The target was the IIB subunit of a PTS galactitol transporter from Bacillaceae: MNKIIVACGTGVATSTSVIEQIREYLESNGYQAEFYQCRTSEIASQIQSVNPDVIVSTAEVNLDTDIPVLRGVPFLTGLGVEEVNEEIKSYLQRG

The starting binder was a nanobody: DVQLVESGGGLVQAGGSLGLSCAASGTLDGFVGMGWYRQAPGKQREMVATSFRLGQAIYADSAKGRFTISRDNAKNTVYLQMNSLKPEDTAVYYCNYIELGGGEGEFDYWGQGTQVTVSS

Residues are numbered sequentially along each chain, not by an antibody scheme. The site comprised the target's Cys8 and following loop (Gly9, Thr10), a helical stretch from Val12 to Gln21, a loop from Thr58 to Glu60, and a patch from Val73 to Gly78.

At the start, the binder's CDR2 lay along the helical stretch and reached target Thr77 and Gly78. Its Val32, in CDR1, rested on target Leu76, and its framework Met47 on target Val12. In CDR3, Glu106 reached toward the target's Gly9, Thr10 and Thr58.

All structures and outcomes here were computed by a structure prediction model, and none was measured in a laboratory. Each round edited the best design so far, called the template.

## Round 1: L100I and E106D

Predicted affinity increased with L100I and E106D, and both were carried forward. In CDR3, Ile100 packed against target Val73 and Leu76, which leucine had only grazed. Asp106 kept glutamate's hydrogen bonds to target Thr58 and the Gly9 and Thr10 backbone, and added one to the Thr10 side chain. Binder Gly103 lost its backbone bond to target Glu60. A shorter acid may have fitted the loop better, though neither edit was tested alone.

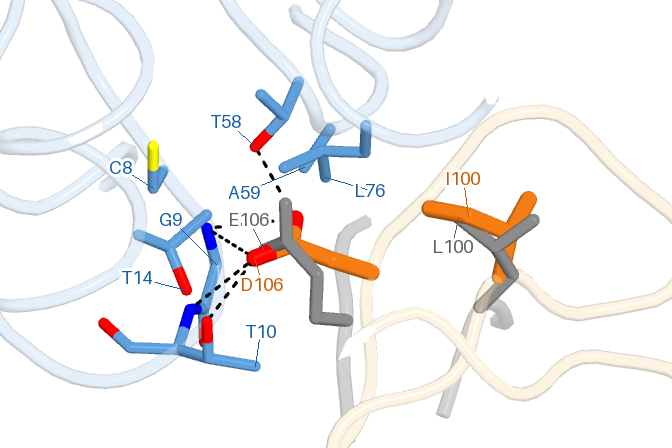
E106D and L100I near target Gly9, Thr10, Thr58 and Leu76, with old side chains gray, new ones orange and target residues blue. In every panel, a dashed line is a polar contact in that particular model; the discussion ignores those that don't recur across predictions.

## Round 2: F52L and G105Y

F52L and G105Y made the modelled interface deteriorate sharply, so the template stayed. In CDR2, Phe52 had packed on target Ala13, Thr14, Ser17 and Leu76, whereas leucine made only glancing contacts. Tyr105 gained a hydrogen bond to the target's Gly9 backbone, but the pose shifted and binder Arg53 and Leu54 lost hold of target Thr77. The new contacts apparently did not repay that disruption.

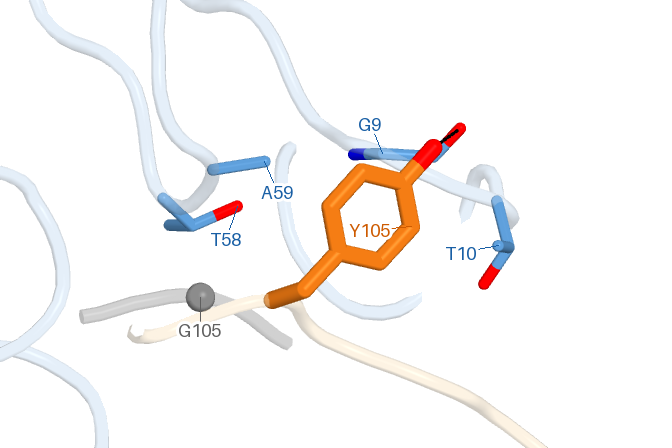
G105Y beside target Gly9, Thr10, Thr58 and Ala59.

## Round 3: F52S and G105T

With F52S and G105T, predicted affinity fell steeply, and the pair was dropped. The model could not place the binder reliably. Serine probably left empty the space that the Phe52 ring had filled against the target helix, though threonine may also have stiffened CDR3.

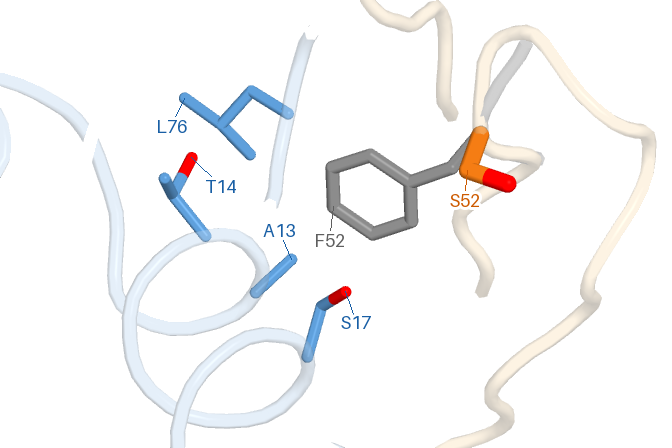
F52S laid onto the template's pose, near target Ala13, Thr14, Ser17 and Leu76.

## Round 4: R53L and D106N

R53L and D106N brought a large decrease in predicted affinity and were discarded. Leucine could not reproduce the hydrogen bond from binder Arg53 to the target's Thr77 backbone. Asn106 still bonded to target Thr58 but let go of Gly9 and Thr10. Backbone NH groups attract a carboxylate, so a neutral amide was plausibly a poorer partner.

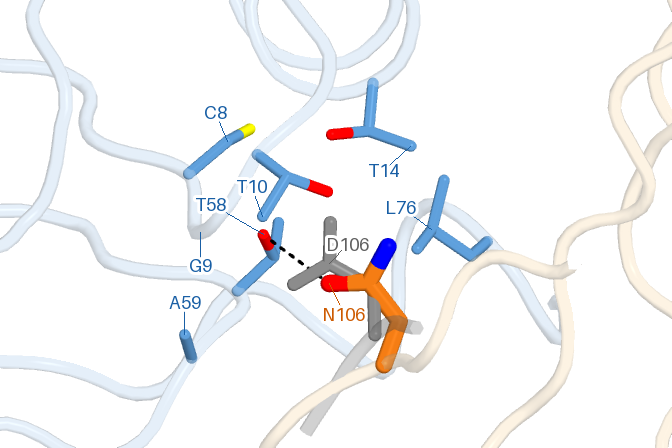
D106N among target Gly9, Thr10, Thr14 and Thr58.

## Round 5: E104L and F107V

The modelled interface improved after E104L and F107V, and this design became the template. Both CDR3 positions stayed peripheral, with 104 skimming target Ala59 and Glu60, and 107 brushing target Thr10. Removing an acid near Glu60 might have eased repulsion, but the contacts did not explain the gain.

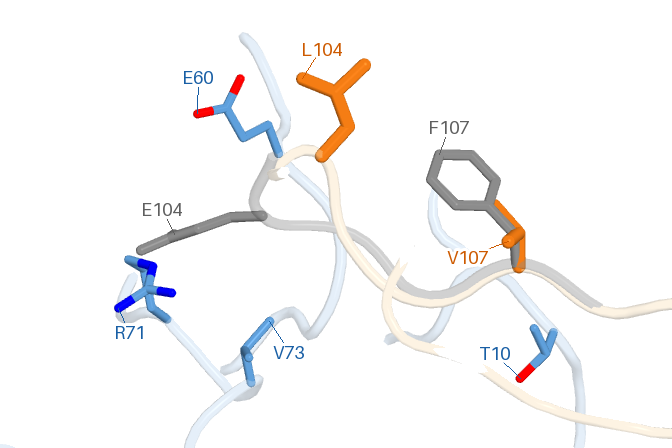
E104L and F107V with target Thr10, Glu60, Arg71 and Val73.

## Round 6: I98K and L104K

Predicted affinity decreased greatly with I98K and L104K, and neither was kept. No dependable pose emerged. Binder Ile98 had lightly touched target Thr10 and Thr14, and Leu104 had lain near target Glu60. Added positive charge may have been unwelcome at either position, despite that nearby acid.

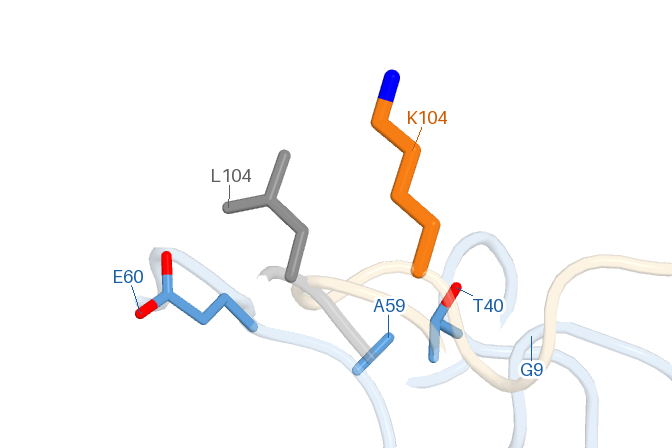
L104K laid onto the template's pose, near target Gly9, Ala59 and Glu60.

## Round 7: G105F and D106Y

The pair G105F and D106Y left the modelled interface much worse and was set aside. Tyr106 still bonded to the target's Gly9 and Thr10 backbone, but lost aspartate's bonds to the Thr10 and Thr58 side chains. Phe105 made only faint contact, and binder Ile100 slipped from target Leu76 toward Thr77. Adjacent rings may have crowded the loop.

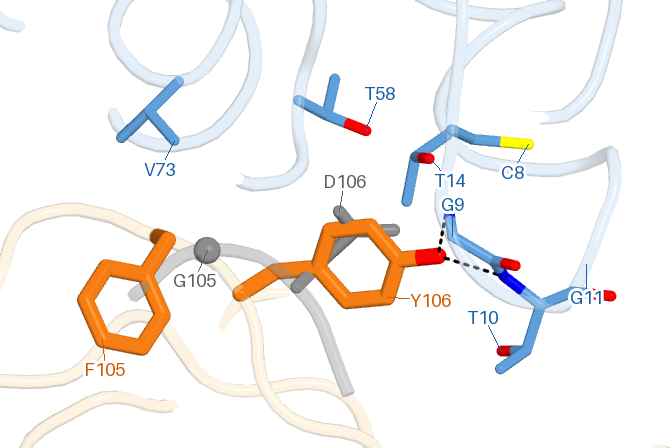
D106Y and G105F near target Gly9, Thr10, Thr58 and Val73.

## Round 8: I100L and L104E

I100L and L104E left predicted affinity about the same, and the template was retained. Leu100 packed on target Val73 and Leu76 just as isoleucine had, while Glu104 only brushed target Ala59. Undoing these earlier edits cost little, which suggested that Asp106 and Val107 mattered more to the gains.

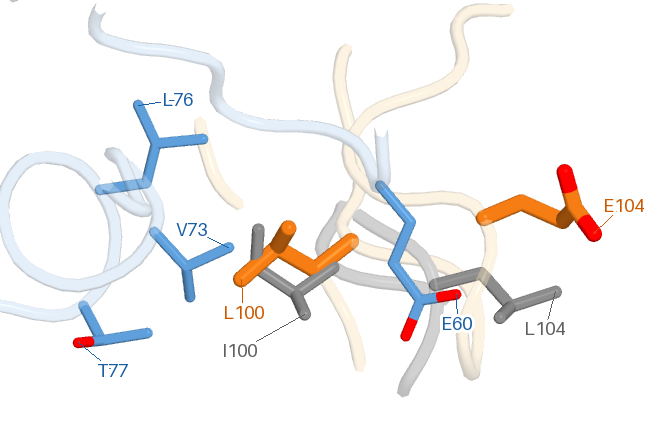
I100L and L104E with target Glu60, Val73, Leu76 and Thr77.

## Round 9: Q56H and D106Y

A severe deterioration of the modelled interface followed Q56H and D106Y, which were rejected. The binder's placement became uncertain. In CDR2, Gln56 had hydrogen-bonded to target Ser17 and Glu20, a reach that histidine's rigid ring may not have matched. Losing Asp106 as well confounded that reading.

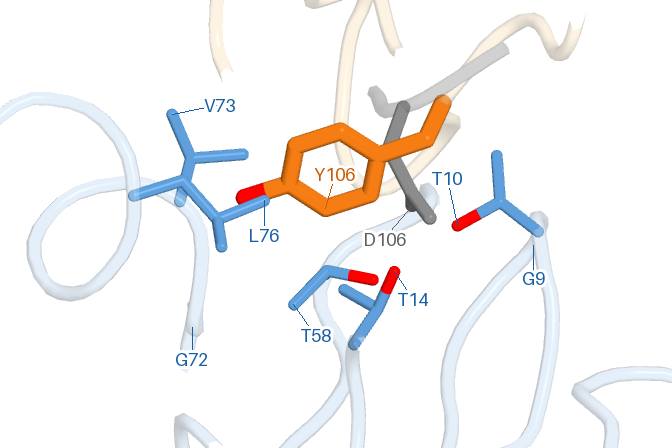
D106Y laid onto the template's pose, near target Gly9, Thr10, Thr14 and Thr58.

## Round 10: F52Q and L104P

F52Q and L104P lowered predicted affinity drastically, leaving the template in place. The prediction settled on no clear pose. Glutamine lacked the flat, nonpolar face that Phe52 had presented to target Ala13, Thr14 and Ser17, and proline may have bent CDR3 unfavorably.

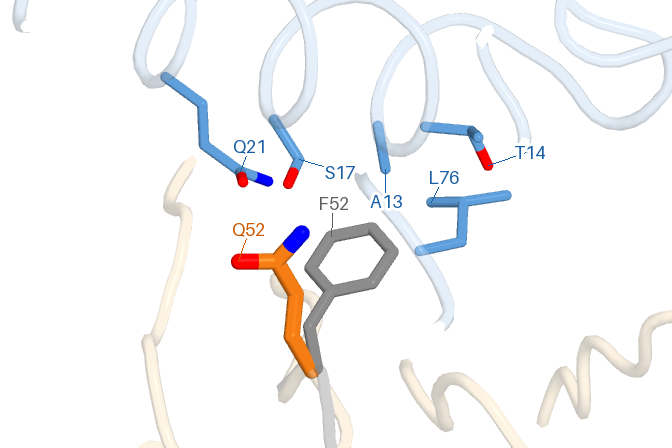
F52Q laid onto the template's pose, near target Ala13, Thr14, Ser17 and Leu76.

## Round 11: E99G and D106E

Predicted affinity decreased with E99G and D106E, so neither went forward. Binder position 99 made no lasting target contact in either form. Glu106 bonded to target Gly9, Thr14 and Thr58 but lost Thr10. Since its charge was unchanged, side-chain length seemed to matter, although Gly99 could also have loosened the loop.

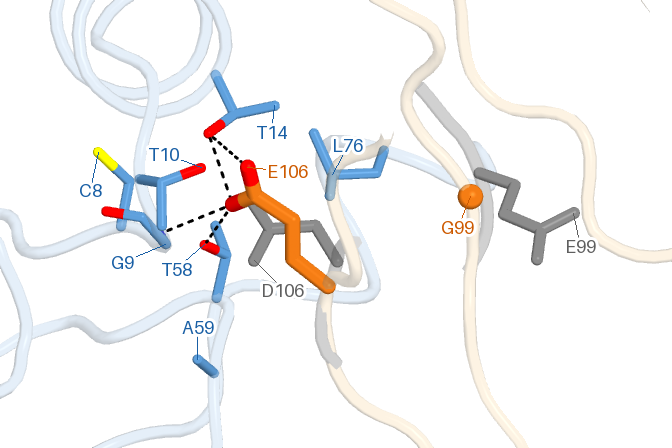
D106E and E99G with target Gly9, Thr10, Thr14 and Thr58.

## Round 12: I100L and D106N

The modelled interface deteriorated badly with I100L and D106N, and the template stood. Leu100 exchanged target Val73 for Thr77. Asn106 bonded to target Gly9, Thr14 and Thr58, but not Thr10. Because leucine had been tolerated in round 8, the lost carboxylate was the likelier cause.

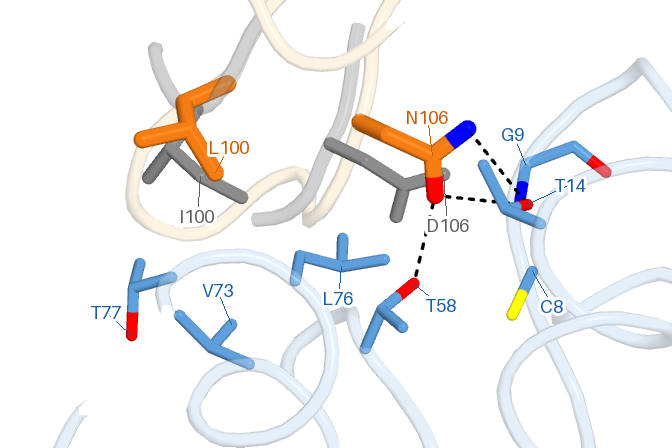
D106N and I100L near target Gly9, Thr14, Thr58 and Leu76.

## Round 13: R53N and V107D

R53N and V107D were dropped after a large fall in predicted affinity. Asn53 had no stable target contact, probably being too short to reach the Thr77 backbone as arginine had. Asp107 merely brushed target Thr10, as valine had, while placing another acid between binder Asp106 and Asp108.

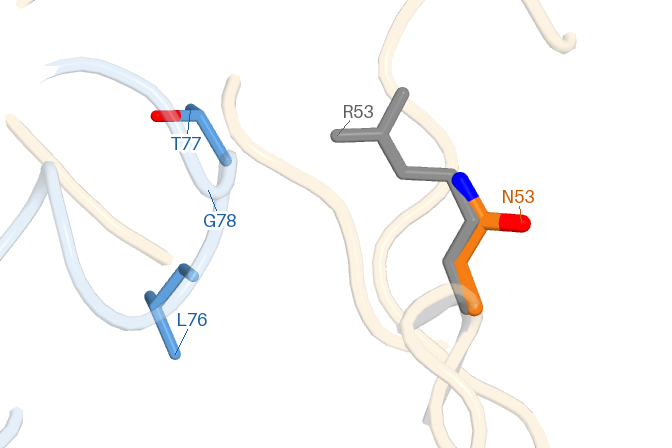
R53N beside target Leu76, Thr77 and Gly78.

## Round 14: F52S and D108N

F52S and D108N caused a steep decrease in predicted affinity and were not adopted. With no trustworthy pose, it was unclear whether Asn108 could preserve aspartate's packing on target Thr10. The result echoed round 3, pointing again to the missing Phe52 ring.

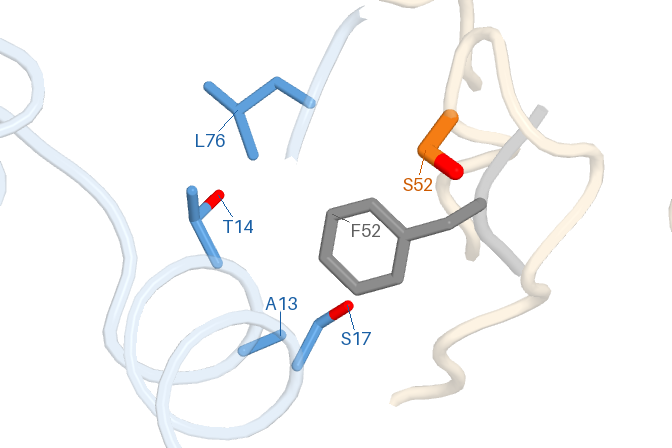
F52S near target Ala13, Thr14, Ser17 and Leu76.

## Round 15: G103A and L104N

The modelled interface was essentially unchanged by G103A and L104N, so the template remained. Ala103 grazed target Glu60 as glycine had, and Asn104 kept only a light touch on target Ala59. This part of CDR3 seemed to contribute little through its side chains.

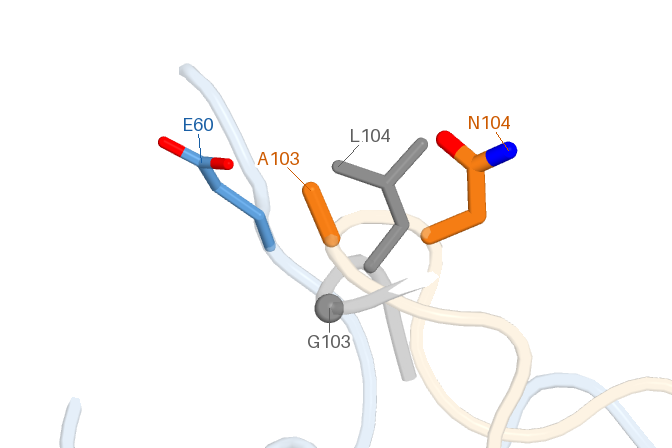
L104N and G103A near target Glu60.

## Round 16: R53L and D108L

With R53L and D108L, the modelled interface deteriorated greatly, and both were discarded. Leu108 packed on target Thr10 as aspartate had, but Leu53 lost the hydrogen bond to the target's Thr77 backbone. That recurring loss implicated position 53, though the charge at 108 may also have counted.

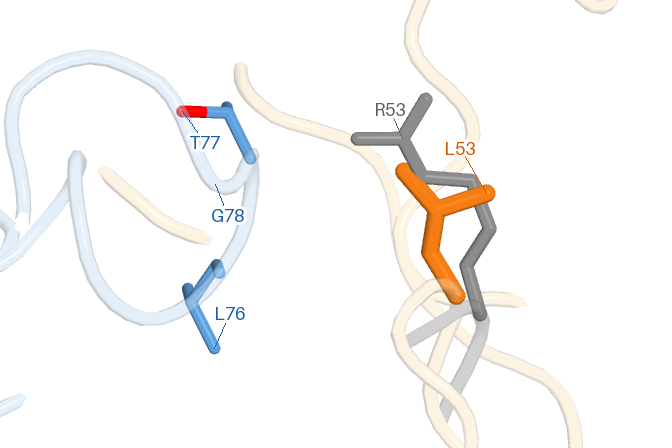
R53L beside target Leu76, Thr77 and Gly78.

## Round 17: T50W and D106K

Predicted affinity dropped sharply for T50W and D106K, and the template was kept. The model found no convincing arrangement. Tryptophan may have been too large where binder Thr50 had met target Ala13, and lysine reversed the charge facing the target's Gly9 and Thr10 backbone.

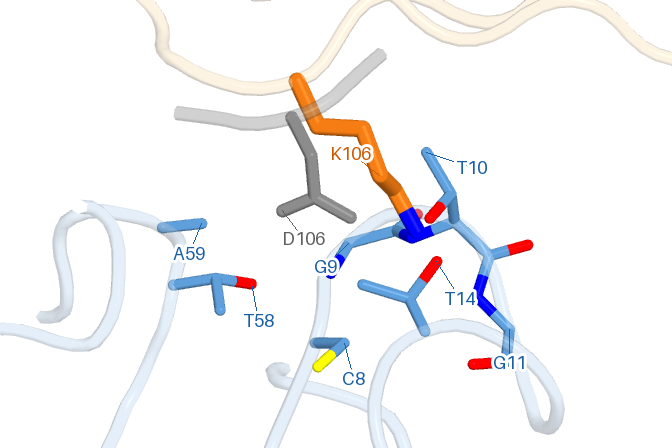
D106K laid onto the template's pose, near target Gly9, Thr10, Thr14 and Thr58.

## Round 18: F52Y and Q56L

F52Y and Q56L produced a major deterioration of the modelled interface and went no further. No pose could be trusted. Tyrosine kept the ring but added a hydroxyl close to the target helix, while leucine could not supply Gln56's hydrogen bonds to target Ser17 and Glu20. Either could have been responsible.

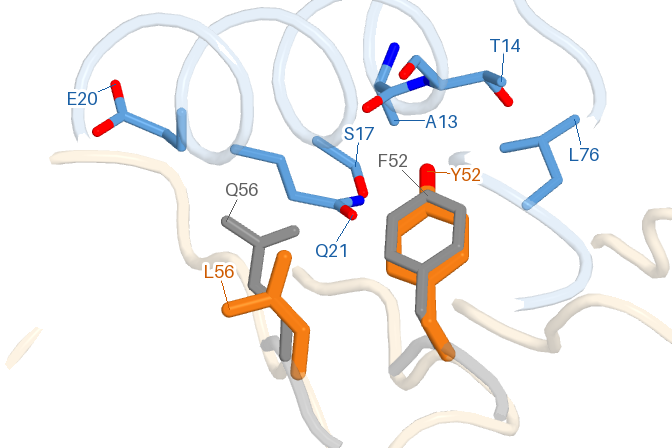
F52Y and Q56L near target Ala13, Thr14, Ser17 and Glu20.

## Round 19: V32L and D106F

After V32L and D106F, predicted affinity decreased heavily, and the pair was rejected. The binder had no well-defined position. Phenylalanine could make none of Asp106's side-chain hydrogen bonds, and the larger Leu32 may have crowded target Leu76.

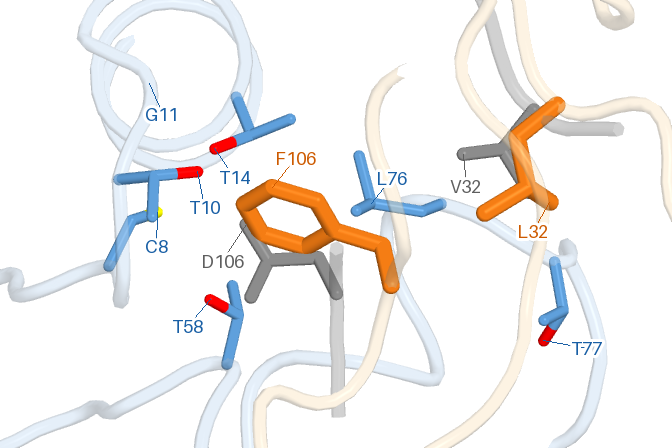
D106F and V32L with target Thr10, Thr14, Thr58 and Leu76.

## What the target wanted

The best design came from round 5 and carried L100I, E104L, E106D and F107V. Its interface was confidently modelled, and its predicted affinity exceeded that of the start.

Its sequence was: DVQLVESGGGLVQAGGSLGLSCAASGTLDGFVGMGWYRQAPGKQREMVATSFRLGQAIYADSAKGRFTISRDNAKNTVYLQMNSLKPEDTAVYYCNYIEIGGGLGDVDYWGQGTQVTVSS

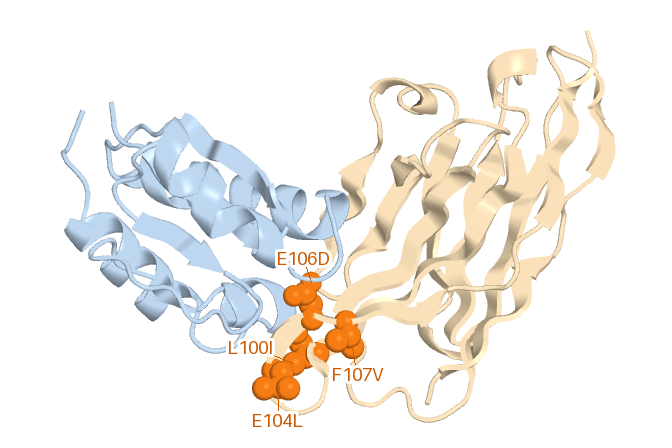
The final complex, with the target pale blue, the binder pale orange and side chains that differ from the start as orange spheres.

The predictions favored a short carboxylate at binder position 106, hydrogen-bonding to target Gly9, Thr10 and Thr58. In CDR2, they favored phenylalanine at 52 against the helix, arginine at 53 reaching the target's Thr77 backbone, and glutamine at 56 bridging target Ser17 and Glu20. Since edits always came in pairs, these preferences were inferred from recurring patterns.

Around that core, the binder's Val32, Met47, Thr50, Leu54, Ile58 and Asp108 supplied packing, and either isoleucine or leucine at 100 could cover target Val73 and Leu76. Position 104 accepted leucine, glutamate or asparagine, and valine seemed to suit 107. The predictions argued against replacing the Phe52 ring, removing the hydrogen bonds at 53 or 56, enlarging Gly105, or making 106 longer, neutral or positive.